User: I want to learn what makes an antibody score as a stronger predicted binder of a putative minor capsid protein from Lacticaseibacillus. The binder is an Fv, a paired VH and VL.
Target sequence: MSVIQPDRAWLNDTVTVERFLGEGDYNKPTYDKAITLAPVRVDLTKDFSGVGANRTIVANATVFLFAAYTAGYPDAIDDSWLQARLTFNDHQYKVVDWSSHEEPDSSAPFSIELKVI
Starting binder sequences: VH: EVQLVESGGDLVKPGGSLKLSCAASGFTFSEYFMSWVRQTPDKRLEWVATIRRTGRYKYYPDTVKGRFTISRDNAKNTLYLQMSSLKSEDTAMYYCTRNRLDENDWPAGMDYWGQGTSVTVSS VL: NIMMTQSPSSLAVSAGEKVTMNCKSSQSLFHILFKKDALAWYQQKPGQSPKLLIYWASTRHSGVPDRFTGSGSGTDFTLTISSVQTEDLAVYYCHQYLSNLDTTFGGGTKLEIK

The predicted pose of the binder on its target:
Amino acid sequence: MSVIQPDRAWLNDTVTVERFLGEGDYNKPTYDKAITLAPVRVDLTKDFSGVGANRTIVANATVFLFAAYTAGYPDAIDDSWLQARLTFNDHQYKVVDWSSHEEPDSSAPFSIELKVI
Amino acid sequence: EVQLVESGGDLVKPGGSLKLSCAASGFTFSEYFMSWVRQTPDKRLEWVATIRRTGRYKYYPDTVKGRFTISRDNAKNTLYLQMSSLKSEDTAMYYCTRNRLDENDWPAGMDYWGQGTSVTVSS
Amino acid sequence: NIMMTQSPSSLAVSAGEKVTMNCKSSQSLFHILFKKDALAWYQQKPGQSPKLLIYWASTRHSGVPDRFTGSGSGTDFTLTISSVQTEDLAVYYCHQYLSNLDTTFGGGTKLEIK
Repeated sequence: MSVIQPDRAWLNDTVTVERFLGEGDYNKPTYDKAITLAPVRVDLTKDFSGVGANRTIVANATVFLFAAYTAGYPDAIDDSWLQARLTFNDHQYKVVDWSSHEEPDSSAPFSIELKVI
Repeated sequence: EVQLVESGGDLVKPGGSLKLSCAASGFTFSEYFMSWVRQTPDKRLEWVATIRRTGRYKYYPDTVKGRFTISRDNAKNTLYLQMSSLKSEDTAMYYCTRNRLDENDWPAGMDYWGQGTSVTVSS
Repeated sequence: NIMMTQSPSSLAVSAGEKVTMNCKSSQSLFHILFKKDALAWYQQKPGQSPKLLIYWASTRHSGVPDRFTGSGSGTDFTLTISSVQTEDLAVYYCHQYLSNLDTTFGGGTKLEIK
């Protein structure tokens, strides 16, 4: 499955991400310094798993980052991004999944998808 | 003081290959994006390639994509450009450049340039 | 690709005069995160490598004299030298960096001192 490089105009959103550092006193979550990512694309289409009456929401939105366009695009992404706090338009979300496309020397762009709830 | 010293430029025939090197000093090489920019005989500047800190992400214009490969060795503070399938229009002075990084790792200008190394592609 | 057009291609002035040169882009260079235009200016003196003068359209790079001023926004940009010195003899290039995949230079403006 190839990922097609979008037109830059497709990316018009700004988010901030604070990586989860673990629980501090009284089991309160602690977060790393916020990183602003822009431009990105925020797709507010809900993502589901299962079929029919057994469908469950697996994400309320997907955030797309493209290395060619997105300032703050990370040098690496891994599971340390899980449970990160993502803010879009003053609403907070939690990163529950990520995927990346990193095929070098192909026409496919370097990109990251963040699934948030 | 930042220094960038290119080498490896030569006279080559069309279809040939050449590898350029750039020795970097005076800064922490592994913390910067690096680029190659060429200046053709008519004095126009053309971006050729950019590589991020670890070498994982690389960017090329369509004019060289598939023929040129940028790489880096952070242990040796050296940037490379492997050129293949060379054409007469690749004739230029090739500059090694350091990208100025703004917040969020955005390359905002090229703040240091080497002296260049000359590549001539001619029958 | 974003095309960059510089004008004039060359000009000649006397030392002490004000010089203005222009750079136009085929698309807006505004970056929504930085809220600035992704445009740089370089100076290349004869026999030398280019040197960065201005970035983000109007921010002087360290060590650049105050007589060099960058201005403009969107698609129209200007480099002004308020009182040209003999050492300013050079070709001046603009450069856009709105995308990592599409970073392009203008054709240059050659400045000569009479």
Where does the antibody sit, and how solid is that picture?

Expert: The structures and the binding calls here are all computed, the calls coming from how a model scores the interface; nothing is measured. Numbering runs sequentially along each chain, with H: for heavy and L: for light.

In the starting model, the antibody covers the target's loop from Ala67 to Asp75, with Arg8, Asn12, Thr36 to Pro39 and Pro109 around it. CDR-H2 brings arginines to the acidic Asp75 and Glu102. In CDR-H3, H:Asn104 hydrogen-bonds to the backbone of Thr36 and H:Trp106 packs on Tyr69, Thr70 and Ala71. The light chain adds mostly greasy side chains from CDR-L1 and CDR-L3.

User: The first candidate carries H:Tyr57Phe, in CDR-H2. The tyrosine packs against the target's Tyr73, Asp75 and Phe110 and hydrogen-bonds to Glu102. Relative to the parent sequence, is this substitution expected to raise or lower binding?

Expert: Raise it, most likely. The predicted gain is plain, and H:Phe57 joins the parent sequence. The ring keeps Tyr73 and Asp75 and adds Ala67, Ala108 and Pro109, while the bond to Glu102 goes, as does a salt bridge from H:Arg53 to Asp75. A likely reason is that a purely apolar ring suits this mostly greasy patch, enough to outweigh the lost polar contacts.

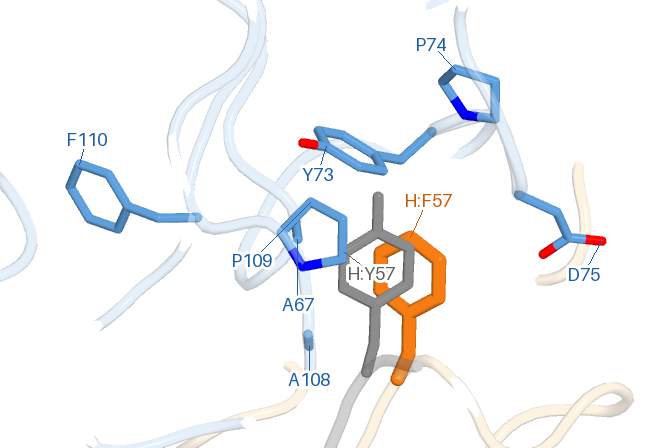
H:Tyr57Phe among the target's Ala67, Tyr73, Asp75 and Pro109, with the old side chain gray, the new one orange and the target's residues blue. Throughout, dashed lines are the polar contacts of just the one model drawn; the text follows the consensus of the predictions, so the two can differ.

User: Next is H:Thr54Asn, also in CDR-H2, where the threonine has no steady contact with the target. Would that be a gain or a loss for binding?

Expert: Neither one; predicted binding is about the same, so the parent sequence keeps H:Thr54. The asparagine side chain does hydrogen-bond to the backbone of Asp75, and H:Arg53 regains its salt bridge there. But H:Phe57 gives up Ala67 and moves onto Glu102. Perhaps the new polar contacts and the lost apolar one roughly cancel.

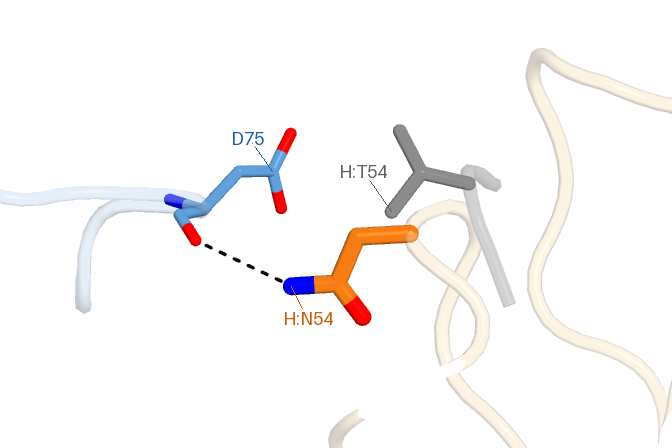
H:Thr54Asn beside the target's Asp75.

User: Now the light chain. L:Ile32 sits in CDR-L1 and packs on the target's Asn12, Ala38 and Pro39. Give me a call on L:Ile32Leu: keep, cut, or indifferent?

Expert: Cut; binding is predicted to worsen, and isoleucine stays in the parent sequence. Leucine is just as greasy and the same size, but in the model it reaches Asn12, Asp13 and Pro39 and loses Ala38. Trading an apolar neighbor for an acidic one may be what costs it.

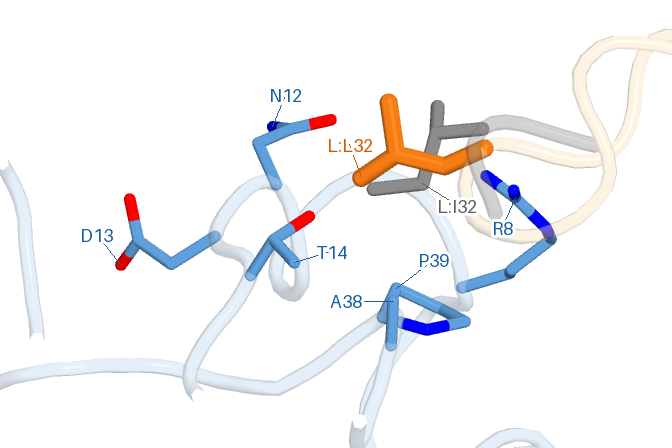
L:Ile32Leu near the target's Asn12, Asp13, Ala38 and Pro39.

User: Here is a triple: H:Arg56Asn, H:Trp106Met and L:Ile32Met. In the parent, H:Arg56 hydrogen-bonds to the backbone of Asp75, H:Trp106 packs on Tyr69 and Ala71, and L:Ile32 covers Asn12, Ala38 and Pro39. I'm tempted to drop this candidate from the panel. Would that mean missing a better binder?

Expert: No, drop it; predicted binding declines sharply, and none of the three substitutions is carried forward. The model can't settle on a reliable placement for the new side chains, so there are no new contacts to read. Together the changes remove a positive charge and a large aromatic ring from the interface, which plausibly hurts, but the candidate doesn't show which substitution does the damage.

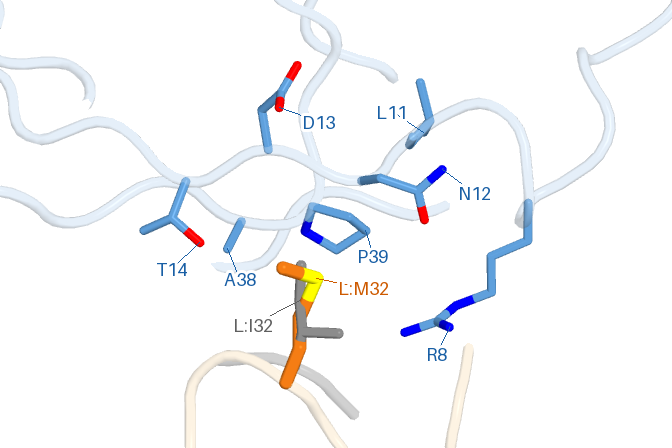
L:Ile32Met near the target's Asn12, Ala38 and Pro39.

User: What about H:Asn104Leu in CDR-H3? The asparagine side chain hydrogen-bonds to the backbone of Thr36 and packs on Ala71 and Gly72, and its own backbone pairs with the backbone of Gly72. Would leucine help or hurt the interaction with the target?

Expert: Hurt, and by a large margin in the prediction, so the parent sequence keeps H:Asn104. Leucine retains only the contact with Ala71. Both hydrogen bonds vanish, and nearby H:Phe57 loses Ala67 while L:Ile32 loses Ala38. The likeliest reading is that an apolar side chain can't replace asparagine's hydrogen bond to Thr36.

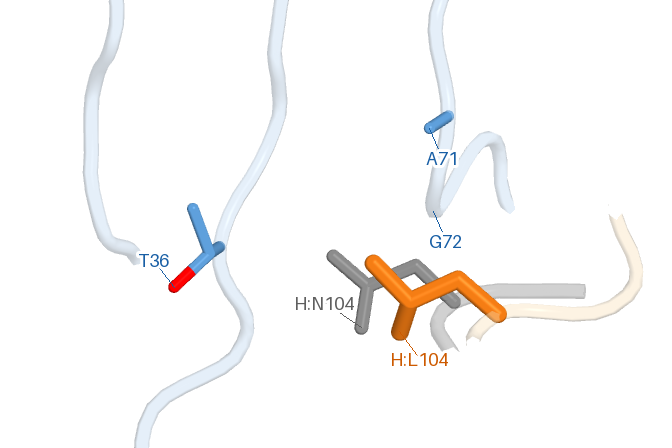
H:Asn104Leu beside the target's Thr36, Ala71 and Gly72.

User: H:Lys58, in CDR-H2, makes only marginal contact with the target's Ser107. Relative to the parent sequence, would H:Lys58Glu be expected to raise or lower binding?

Expert: Lower it, most likely; the predicted drop is plain, and lysine stays. The glutamate only grazes Phe110, and the surrounding changes are mixed: H:Arg53 regains its salt bridge with Asp75, while H:Phe57 swaps Ala67 for Glu102. Those contacts don't explain the result. Charge might, since this part of the target carries Asp75, Glu102 and Glu103, and a negative side chain is a poor match for acidic surroundings.

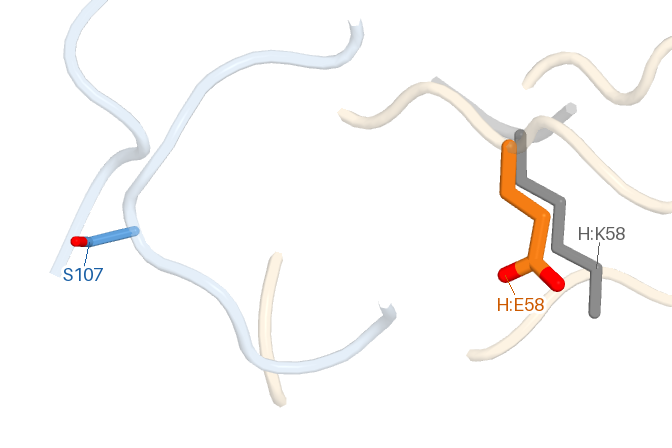
H:Lys58Glu near the target's Ser107.

User: Over to CDR-L3, where L:Leu101 packs on the target's Ala68. Would L:Leu101Ile be a gain or a loss for binding?

Expert: A gain, and a plain one in the prediction. L:Ile101 joins H:Phe57 in the parent sequence. The isoleucine packs on Gln5, Ala68 and Tyr69, so a side chain of the same size and greasiness covers more of the target. H:Arg53 also regains its salt bridge with Asp75, though H:Phe57 moves from Ala67 to Glu102. The broader apolar contact is the probable reason.

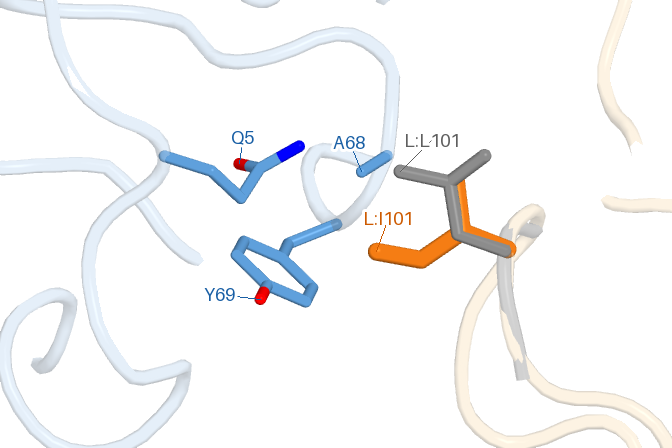
L:Leu101Ile against the target's Gln5, Ala68 and Tyr69.

User: The next candidate combines three light-chain substitutions: L:Phe34Tyr in CDR-L1, with L:Leu98Ile and L:Ser99Leu in CDR-L3. The old residues pack on Ala71, Arg8 and Tyr69, in that order. Keep, cut, or indifferent?

Expert: Cut; binding is predicted to be far worse, and the parent sequence stays as it was. Oddly, the local contacts hold up: L:Tyr34 stays on Ala71, L:Ile98 on Arg8, and L:Leu99 touches both Arg8 and Tyr69. The losses are across the interface, where the salt bridges from H:Arg53 to Asp75 and from H:Arg56 to Glu102 both disappear. A bulkier residue at L:99 might shift the fit, but with three changes at once that is only a guess.

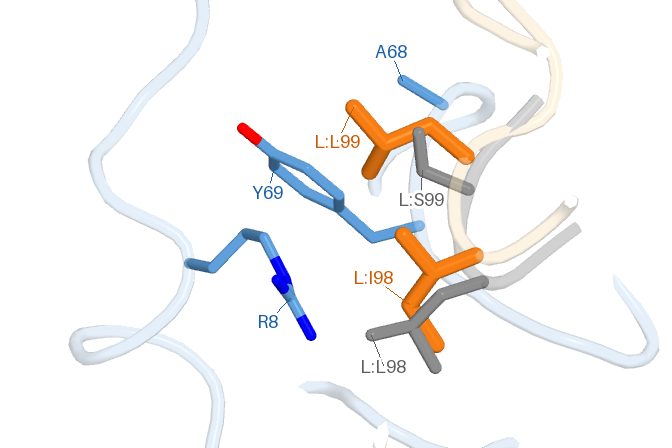
L:Leu98Ile and L:Ser99Leu near the target's Arg8, Ala68 and Tyr69.

User: L:Ile32Leu comes up again, this time with L:Ile101 in the parent. The isoleucine still packs on Asn12, Ala38 and Pro39. If I drop this candidate, do I miss a better binder?

Expert: No, it is predicted to bind about the same, and the parent sequence keeps isoleucine. Here the leucine holds on to Ala38 along with Asn12 and Pro39, and adds Asp13. In the earlier background it lost Ala38 and was predicted to be worse. That suggests the contact with Ala38 matters more than which of the two side chains makes it.

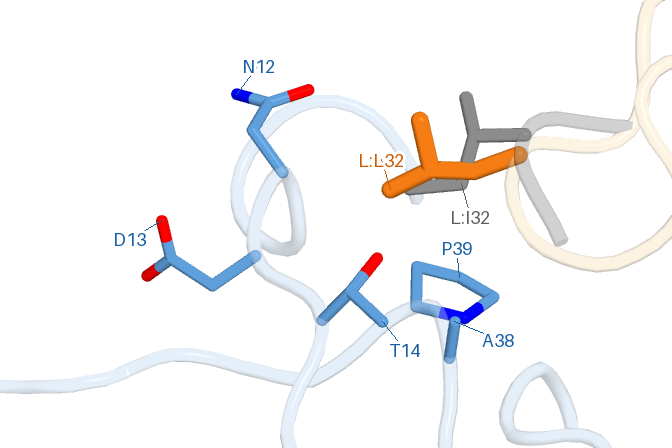
L:Ile32Leu near the target's Asn12, Asp13, Ala38 and Pro39, in the updated parent.

User: H:Tyr59, in CDR-H2, packs on the target's Ala67. With so many acidic residues around, would H:Tyr59Arg help or hurt?

Expert: Hurt; the predicted loss is large, and tyrosine stays. The arginine does find a salt bridge with Glu103 and a hydrogen bond to the backbone of Pro109. But it leaves Ala67, H:Arg53 loses its salt bridge with Asp75, and H:Phe57 drops Asp75 and Glu102 as it moves onto Ala67 and Pro109. Presumably a charged chain is a poor stand-in for an aromatic ring here, even with a new acidic partner.

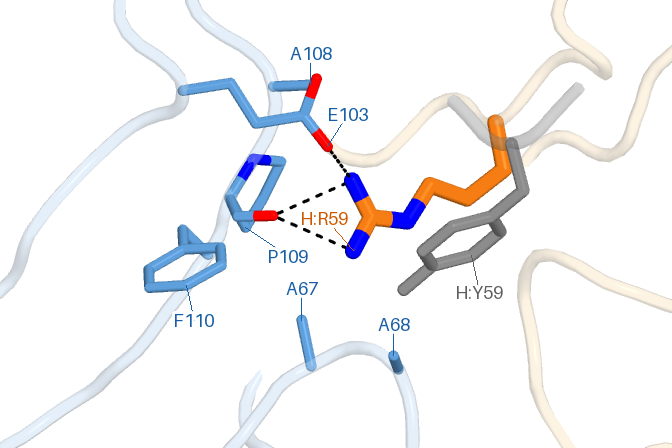
H:Tyr59Arg near the target's Ala67, Glu103 and Pro109.

User: Another triple: H:Phe33Trp in CDR-H1, H:Thr54Asn in CDR-H2 and L:Phe34Tyr in CDR-L1. Neither heavy-chain residue has a steady target contact, and L:Phe34 packs on Ala71. Should this raise or lower binding relative to the parent?

Expert: Raise it, most likely; the prediction is plainly better, and all three substitutions enter the parent sequence. Their own contacts change little: H:Trp33 doesn't touch the target, H:Asn54 only grazes Asp75, and L:Tyr34 stays on Ala71. The neighbors change more. H:Phe57 returns to Ala67 and Pro109, leaving Glu102 and Phe110, and the side chain of H:Tyr59 now hydrogen-bonds to the backbone of Ala67. H:Thr54Asn alone was predicted to be neutral in an earlier parent, but the gain can't be assigned to any one of the three.

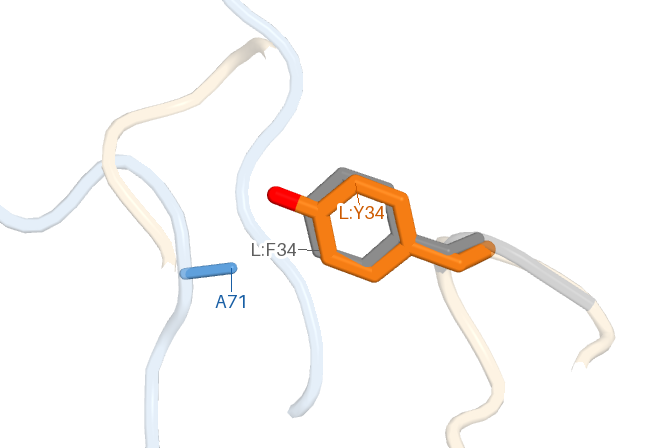
L:Phe34Tyr against the target's Ala71.

User: L:Tyr34 now packs on Ala71. Is L:Tyr34Arg a gain or a loss?

Expert: A loss, and a large one by prediction, so tyrosine stays in the parent sequence. The arginine makes no steady contact with the target, and the packing on Ala71 is gone. Swapping an aromatic ring for a charged, flexible chain next to a small apolar residue probably accounts for it.

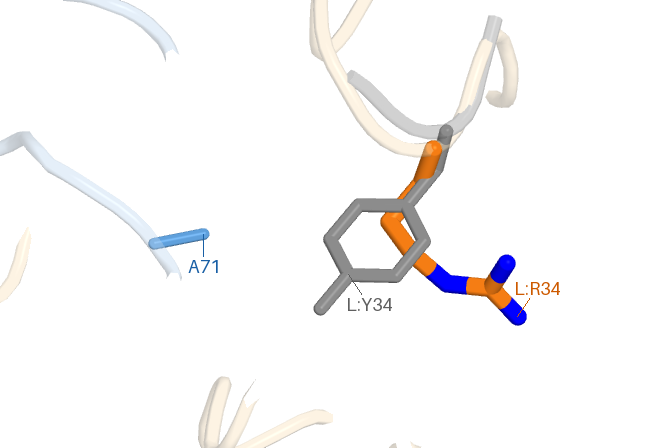
L:Tyr34Arg near the target's Ala71.

User: L:Thr103 is in CDR-L3 but has no steady contact with the target. Keep, cut, or indifferent on L:Thr103Trp?

Expert: Cut; binding is predicted to worsen, and threonine stays. The tryptophan doesn't reach the target either. Elsewhere, H:Arg53 loses its salt bridge with Asp75 and L:Asn100 loses its side-chain hydrogen bond to the backbone of Ala67, while H:Tyr59 gains Ala68. The effect looks indirect: so large a side chain may disturb its neighbors in the loop.

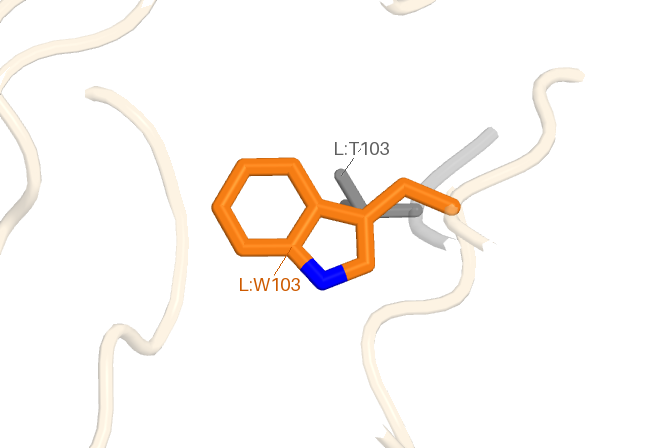
L:Thr103Trp, with no target residue close enough to be drawn.

User: Next, H:Asn104Tyr and H:Ala108Tyr in CDR-H3 with L:Ile101Leu in CDR-L3. H:Asn104 has its hydrogen bonds to Thr36 and Gly72 and its packing on Ala71, H:Ala108 touches nothing on the target, and L:Ile101 covers Gln5, Ala68 and Tyr69. Would dropping this candidate mean missing a better binder?

Expert: No, drop it; predicted binding falls a long way, and the parent sequence is unchanged. H:Tyr104 packs on Thr36 and keeps the backbone pairing with Gly72, but loses the side-chain hydrogen bond and Ala71. H:Tyr108 finds no contact, L:Leu101 gives up Tyr69, and L:Tyr34 comes off Ala71. The lost hydrogen bond at H:104 is a reasonable suspect, as with leucine there, though this candidate doesn't isolate it.

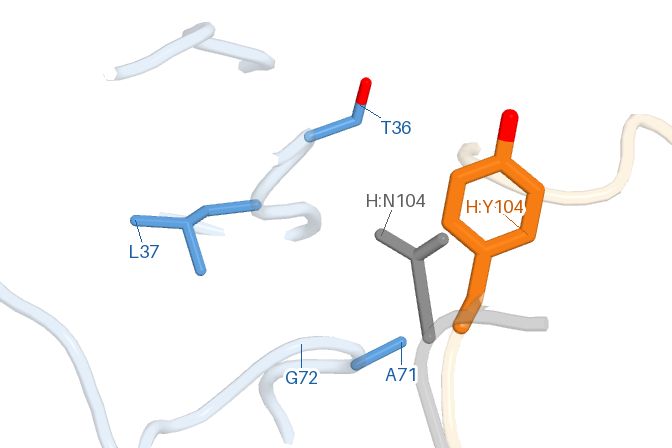
H:Asn104Tyr near the target's Thr36, Ala71 and Gly72.

User: H:Asn99 opens CDR-H3 and has no steady contact with the target. Would H:Asn99Ser help or hurt?

Expert: Neither, really; predicted binding is about the same, and asparagine stays in the parent sequence. The serine makes no target contact either, and the only change noted is H:Arg53 packing on Asp75. One small polar residue replaces another away from the interface, so a flat result is unsurprising.

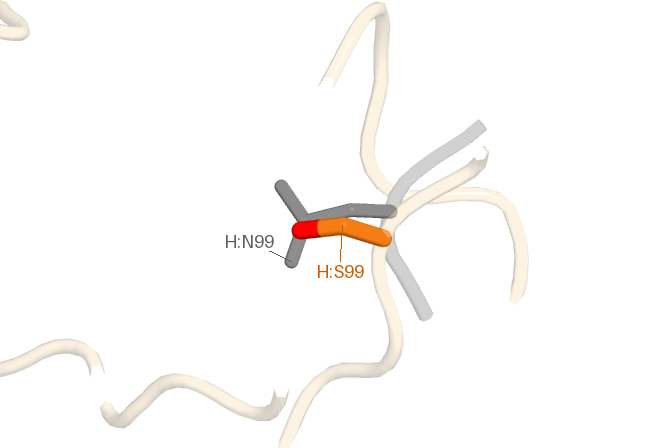
H:Asn99Ser, with no target residue close enough to be drawn.

User: Now H:Phe57Asn in CDR-H2 with L:Leu98Thr and L:Ile101Tyr in CDR-L3. The phenylalanine packs on Ala67, Tyr73, Asp75 and Pro109, L:Leu98 on Arg8, and L:Ile101 on Gln5, Ala68 and Tyr69. Raise or lower?

Expert: Lower it, most likely, by a plain margin in the prediction, so none of the three is carried forward. H:Asn57 hydrogen-bonds to the backbone of Asp75 but keeps only Pro109 of its packing. L:Thr98 loses Arg8, and L:Tyr101 holds Ala68 and hydrogen-bonds to Glu103. The side-chain bond from H:Tyr59 to Ala67 also goes. Overall, polar contacts replace apolar packing, which probably costs more than it returns, though the shares can't be separated.

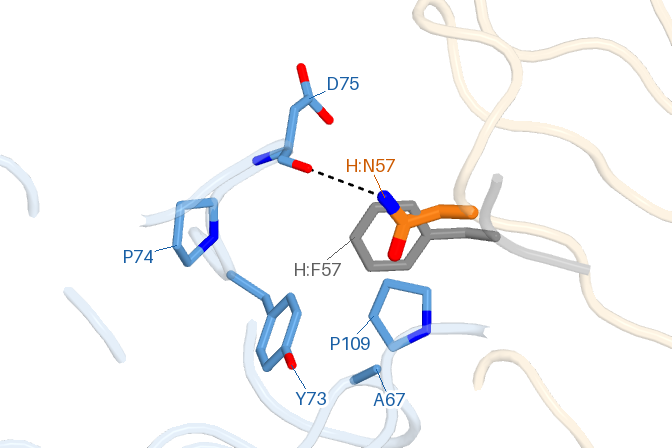
H:Phe57Asn among the target's Ala67, Tyr73, Asp75 and Pro109.

User: Which sequence comes out best overall, and what does this target want from a binder?

Expert: The best is the current parent sequence, which differs from the start by H:Phe33Trp, H:Thr54Asn, H:Tyr57Phe, L:Phe34Tyr and L:Leu101Ile. It is predicted to bind far better than the starting design.
Final binder sequences: VH: EVQLVESGGDLVKPGGSLKLSCAASGFTFSEYWMSWVRQTPDKRLEWVATIRRNGRFKYYPDTVKGRFTISRDNAKNTLYLQMSSLKSEDTAMYYCTRNRLDENDWPAGMDYWGQGTSVTVSS VL: NIMMTQSPSSLAVSAGEKVTMNCKSSQSLFHILYKKDALAWYQQKPGQSPKLLIYWASTRHSGVPDRFTGSGSGTDFTLTISSVQTEDLAVYYCHQYLSNIDTTFGGGTKLEIK

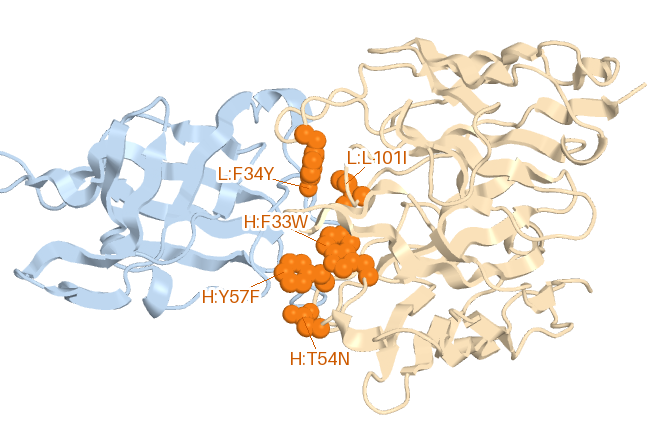
The whole final complex, with the target pale blue, the binder pale orange and the side chains that differ from the start shown as orange spheres.

The predictions favor an apolar aromatic at H:57, over the surface formed by Ala67, Tyr73 and Pro109, and an aromatic at H:59 and L:34, where arginine is predicted to be much worse. H:104 favors asparagine, whose side chain bonds to the backbone of Thr36; leucine alone fails badly in the model, and tyrosine does so in company. L:101 favors isoleucine, and L:32 a branched apolar residue that keeps Ala38 covered.

Near Asp75, Glu102 and Glu103, avoid adding negative charge, as H:Lys58Glu suggests. A new salt bridge or hydrogen bond is no guarantee of a predicted gain if it costs apolar packing. Bulk away from the contacts can also hurt, as L:Thr103Trp suggests. The roles of H:Arg56, H:Trp106, L:Leu98 and L:Ser99 remain open, because they change only in combinations, and whether any of these antibodies really binds is unknown.